The target is a bacterial plasmid maintenance system killer protein.

Target sequence: MEIEFADPDYDRLETDAGFTAGFSAPVVKAYRKRLQYIRAATDERDFYALKSLHFEKLKGDRDGEHSMRLNDQWRLILRLKKRSGGKLVVVVSIEDYH

Starting binder: QKLIVKPGQSLFFFIADENGKEYEVDLELEGDNLKVTITDEDGKVETFEIPLDPDETDAEVWTEAFFKAAKERGLKIARIIFRPIVVQ

Structure prediction before any mutation:
């Protein structure tokens, strides 16, 4: 799937090896791995198929957003969009479960 | 056709065992050893090392070494659920 970023810092996290946005090295590595998985996926059903990702649609104030697990502490917040010729994922933020 | 893993890179994939339990697998070559990190669906991490030629770059060789070692350790892998990819 194609990826867009709500904030250029999340693009830079993927492309600039020295940039961390204040996240730990393990979190940045997990983030990059999840982006590679998203790029390789055909559609969002691939995300639901892997229990380890805990991929879920958020409710209430977060309606229209989805959560994907990075580790026990951090999650990736996504929006899914439909486009002609393919599906698009928007990276919204990296958020603490707390 | 051939997936190459360069020094400093790792190989990443997901597998399922015979019971459908999922594992995230990370392979990284550290000197003469392939460092294996397996994370189960509950987040539990196991690591071990497999002797491997330090000049080996063929991801298929890395993957075969993993499957052999996993079988010897009693992990009965039923399928790959996410194909191996190289991660920076």

All structures and outcomes here are computed predictions, and none has been checked by experiment.

The first design makes the binder substitutions E22W and V87W. E22 lies against target L50 and K51 and hydrogen-bonds to K51 and S52, while V87 touches target K33. Against the starting binder, which serves as the reference, predicted binding favors the reference by a wide margin. The variant cannot be placed reliably on the target. Bulk may be the problem, but neither tryptophan can be singled out.

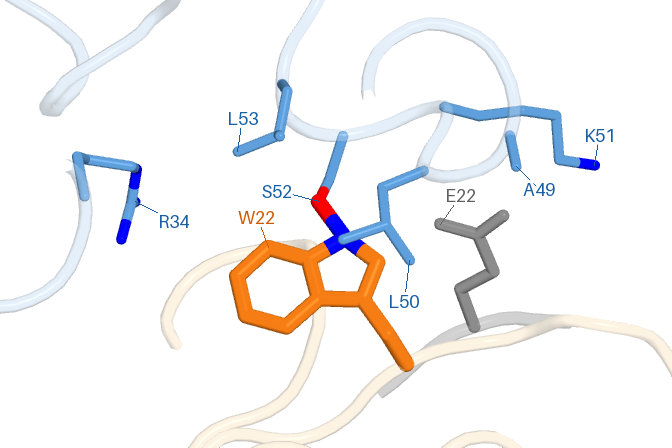
E22W near target R34 and A49 to L53, with the old side chain gray, the new one orange and target residues blue. In every panel, a dashed line is a polar contact in that particular model; some don't hold up in repeat predictions, and the text doesn't count them.

E22M and D26M replace that same glutamate and an aspartate that forms a salt bridge with target K33. The predicted binding verdict: greatly worsened. No dependable pose emerges, perhaps because methionine cannot reproduce the polar contacts of either residue.

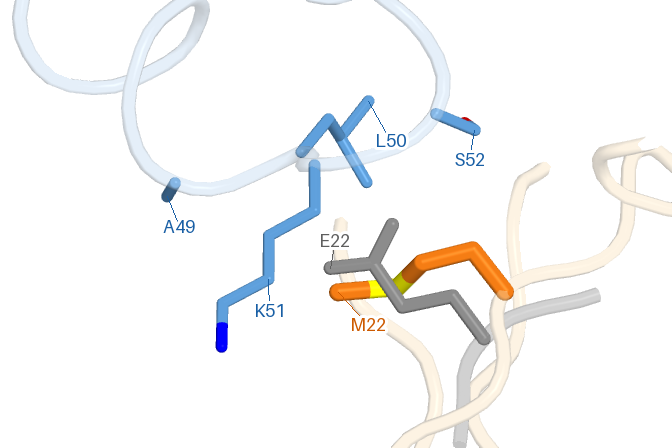
E22M beside target A49, L50, K51 and S52.

E24W changes a glutamate on binder strand 2 that pairs with target R34. On the target, this is a probable impairment. The binder's placement becomes uncertain. Tryptophan cannot form the salt bridge, which plausibly explains the loss.

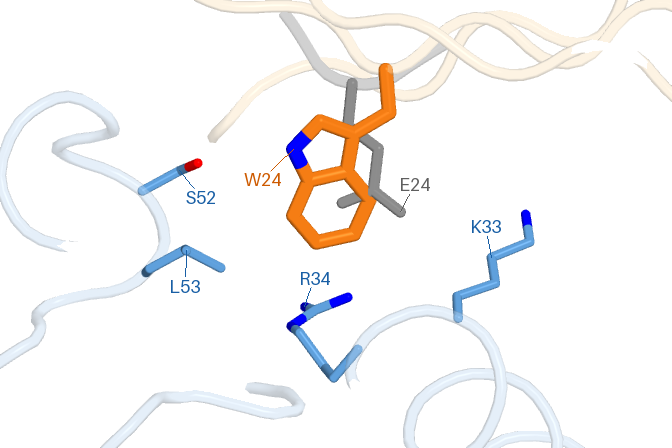
E24W with target K33, R34, S52 and L53.

E22K reverses the charge of the binder residue that hydrogen-bonds to the target backbone at K51 and S52. In modelled binding, the advantage goes to the reference. The new contacts are unresolved, but lysine cannot accept hydrogen bonds and may be repelled by target K51.

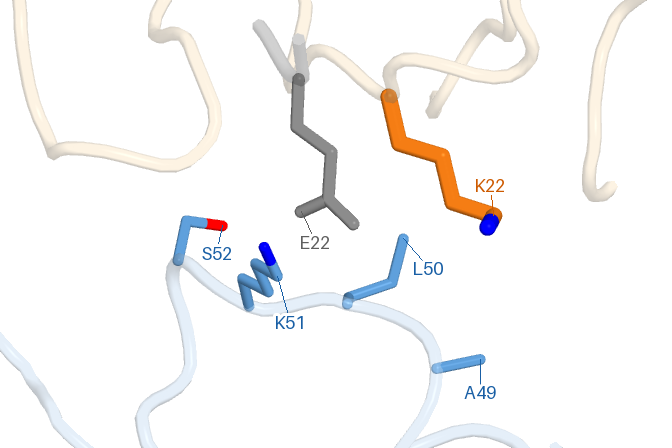
E22K beside target A49 to S52.

D26H and R83T alter the binder's salt-bridge partner for target K33 and a loop residue that grazes target A40. The computed verdict on binding is much worse, with no trustworthy pose. Losing the charge pair is a possible cause, though the substitutions are not separated.

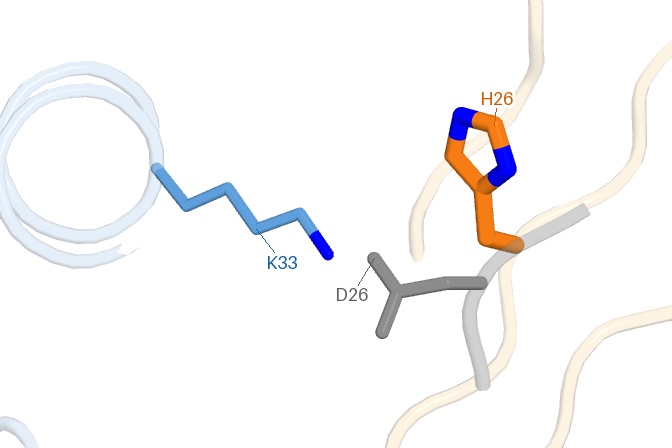
D26H next to target K33.

I4K sits in a binder loop with no lasting target contact. It is a probable wash, and the reference stays. Lysine finds no stable partner either, consistent with a position outside the interface.

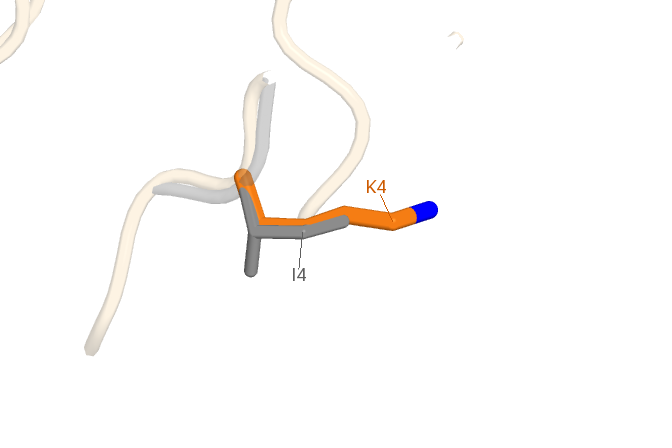
I4K, with the old binder overlaid on the new pose and no target residue near enough to draw.

R83F replaces the binder arginine that brushes target A40. Against the reference, predicted binding is a tie, so R83 stays. Phenylalanine makes no persistent contact, suggesting that this loop side chain contributes little.

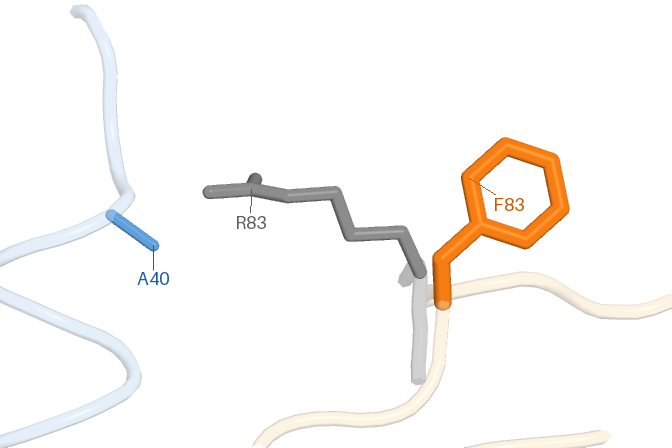
R83F near target A40.

F14M removes a ring on binder strand 1 that rests on target L50. Binding is predicted to worsen. The model settles on no clear arrangement; a flexible methionine may cover the leucine less well than a broad ring does.

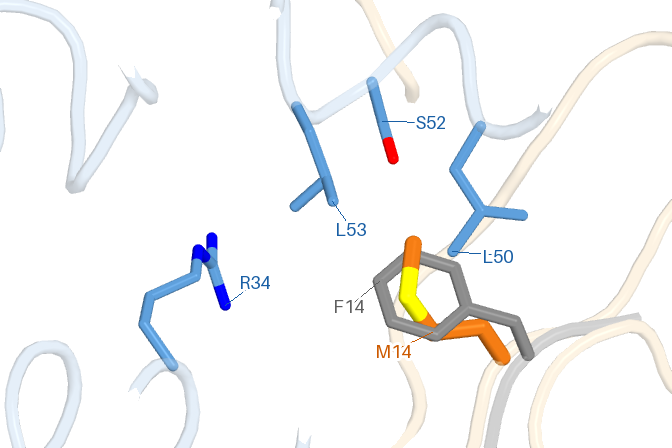
F14M with target R34, L50, S52 and L53.

I81V shortens a side chain on binder strand 5 that also meets target L50. The effect on the target is probably neutral, and I81 is retained. Valine still reaches L50, so the extra carbon appears dispensable.

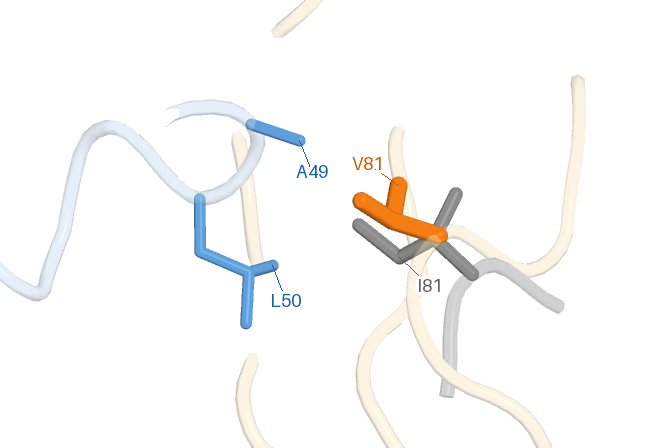
I81V beside target A49 and L50.

S10E changes a serine on binder strand 1 that only skims target K29. Variant and reference come out about level in computed binding, and the substitution is not kept. The glutamate forms salt bridges with target K29 and K33, while binder E22 loses a hydrogen bond to target S52. These changes may offset each other, or the new charge pairs may be worth little.

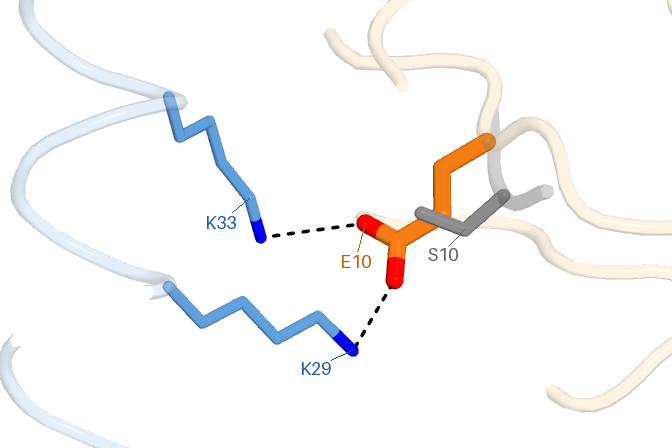
S10E with target K29 and K33.

F14I and E41L change the binder ring on target L50 and a loop glutamate paired with target K51. The modelled binding verdict: worsened. I14 still touches L50 and L41 meets target S52, but the salt bridge is gone, as is the backbone hydrogen bond from binder G20 to K51. Either substitution could be responsible.

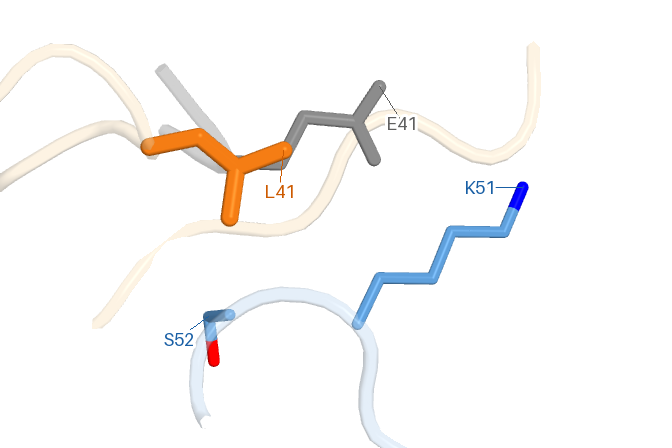
E41L beside target K51 and S52.

T39E replaces a threonine on binder strand 3 that has no regular contact with the target. The prediction is a large improvement, and this design becomes the reference. E39 forms a salt bridge with target R69, likely because it has the reach and charge that threonine lacks. Elsewhere, binder S10 and D26 engage target K29 and binder F12 meets target Q36, while binder E22 loses a hydrogen bond to target S52.

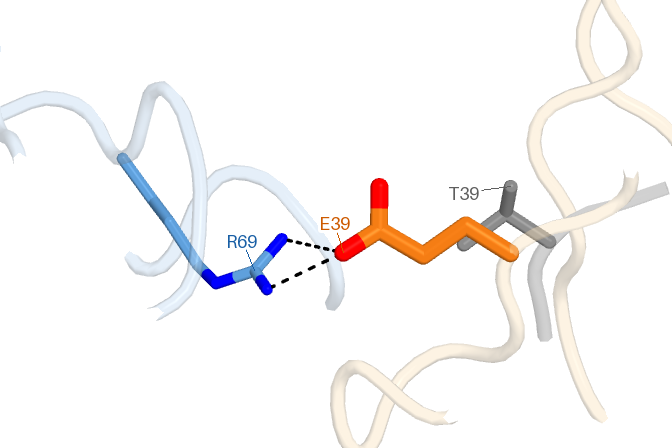
T39E with target R69.

With E39 in place, E22Q neutralizes the binder residue lying against target L50 and K51 and bonded to the K51 backbone. Predicted binding favors the variant, which takes over as the reference. Q22 hydrogen-bonds to the backbone of target A49 and K51, although binder G20 loses its bond to K51. An amide both donates and accepts hydrogen bonds, which may suit this stretch of backbone better than a charge.

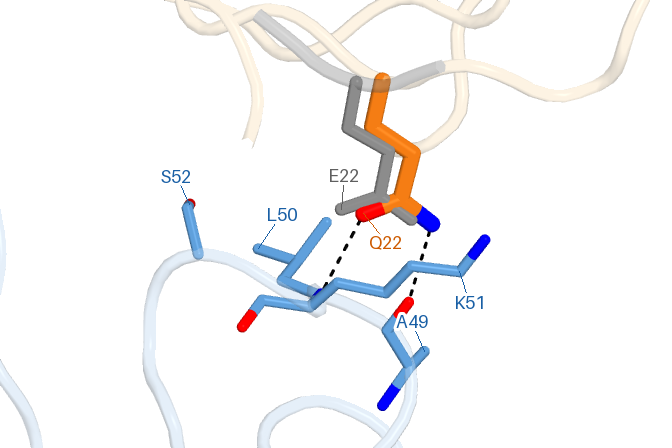
E22Q beside target A49 to S52.

F12D and R83W replace a ring on binder strand 1, which lies on target K33 and Q36, and the arginine at the edge of target A40. Expected binding is far worse. D12 pairs with K33 and hydrogen-bonds to target Y37, and W83 rests on A40. Other contacts shift: binder F13 and F82 gain some, while binder S10 and E28 lose theirs with target K29. The new polar bonds may not repay the lost aromatic packing, but the effect of F12D is not isolated.

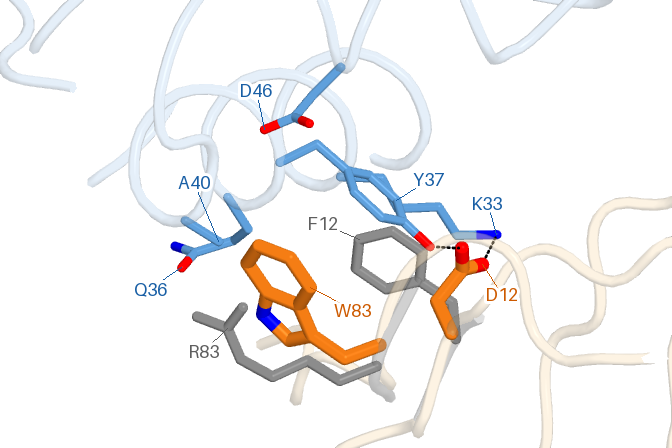
F12D and R83W with target K33, Q36, Y37, A40 and D46.

E41Y replaces the binder loop glutamate that forms a salt bridge with target K51. The result is a probable impairment on the target. Tyrosine lies against target K51 and H54, with a backbone hydrogen bond to H54. The charge seems to matter more than this packing, which also fits the design containing E41L.

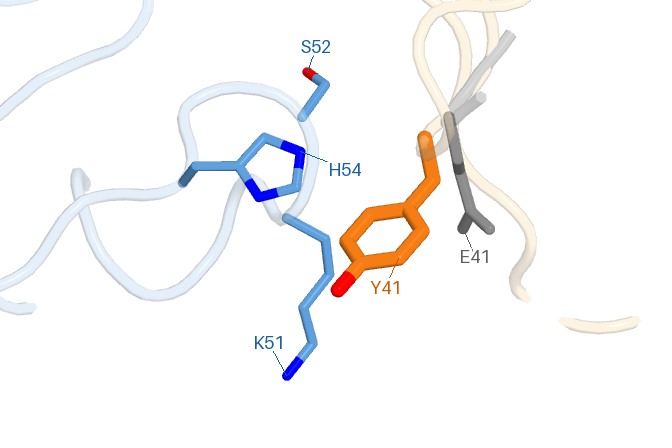
E41Y with target K51, S52 and H54.

S10T and I85Q change the binder serine now hydrogen-bonded to target K29 and a strand 6 residue touching target Q36 and Y37. In computed binding the advantage goes to the variant, and both substitutions enter the reference. T10 keeps the hydrogen bond and adds packing against K29. Q85 has no stable contact, but neighboring V86 gains a backbone hydrogen bond to Q36. Either gain could explain the result.

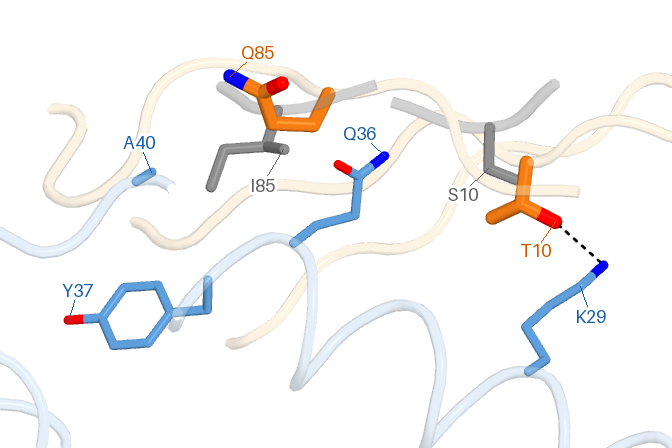
I85Q and S10T with target K29, Q36, Y37 and A40.

F82H alters a ring on binder strand 5 that sits against target Y37 and A40. The predicted verdict is weaker binding. Histidine keeps Y37 but loses A40, and binder Q88 loses its backbone hydrogen bond to target R32. A smaller, more polar ring probably suits this nonpolar patch less well.

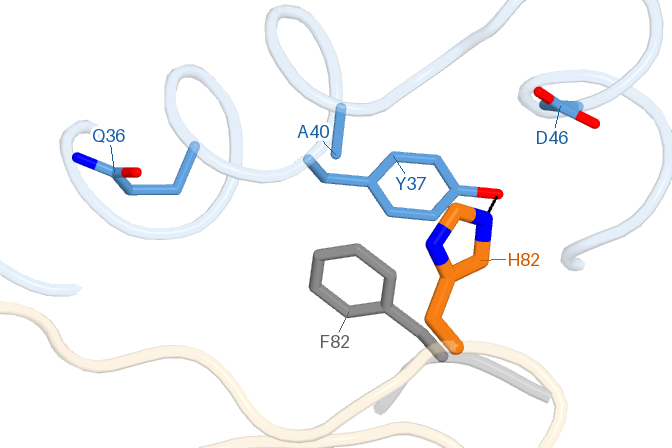
F82H with target Q36, Y37, A40 and D46.

The best design overall carries S10T, E22Q, T39E and I85Q. It has a confidently modelled interface and is predicted to bind far better than the start.

Final binder: QKLIVKPGQTLFFFIADENGKQYEVDLELEGDNLKVTIEDEDGKVETFEIPLDPDETDAEVWTEAFFKAAKERGLKIARIIFRPQVVQ

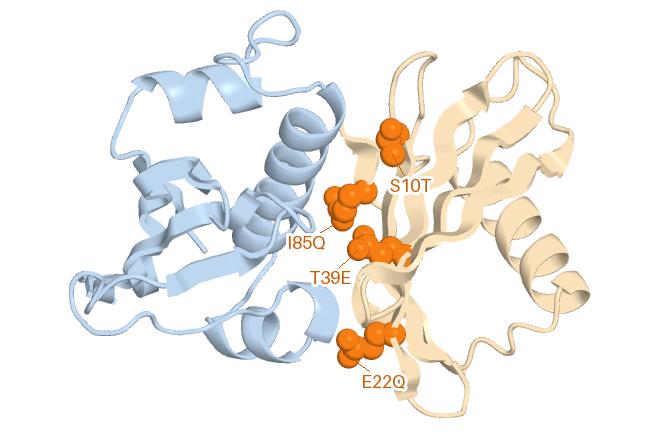
The final complex, with the target pale blue, the binder pale orange and side chains that differ from the start as orange spheres.

The predictions favor a binder that meets this target's basic residues with acids: E39 at target R69, E24 at K33 and R34, D26 at K33 and E28 at K29. Glutamate is also preferred at binder position 41, although in the final model it only rests against target K51. Extra charge is not automatically useful, as S10E shows. At binder position 22, a neutral amide that bonds to the target backbone at A49 and K51 does best.

Packing comes from binder F14 and I81 on target L50, binder F82 on target Y37 and A40, and binder F12 and V87 around target K33. The models favor keeping phenylalanine at 14 and 82, and possibly at 12, while valine suffices at 81. Binder T10 and Q85 are favored as a pair, and positions 4 and 83 tolerate the single substitutions tried. The predictions argue against lysine at 22, aromatic replacements for the acids at 24 and 41, methionine at 14 and histidine at 82.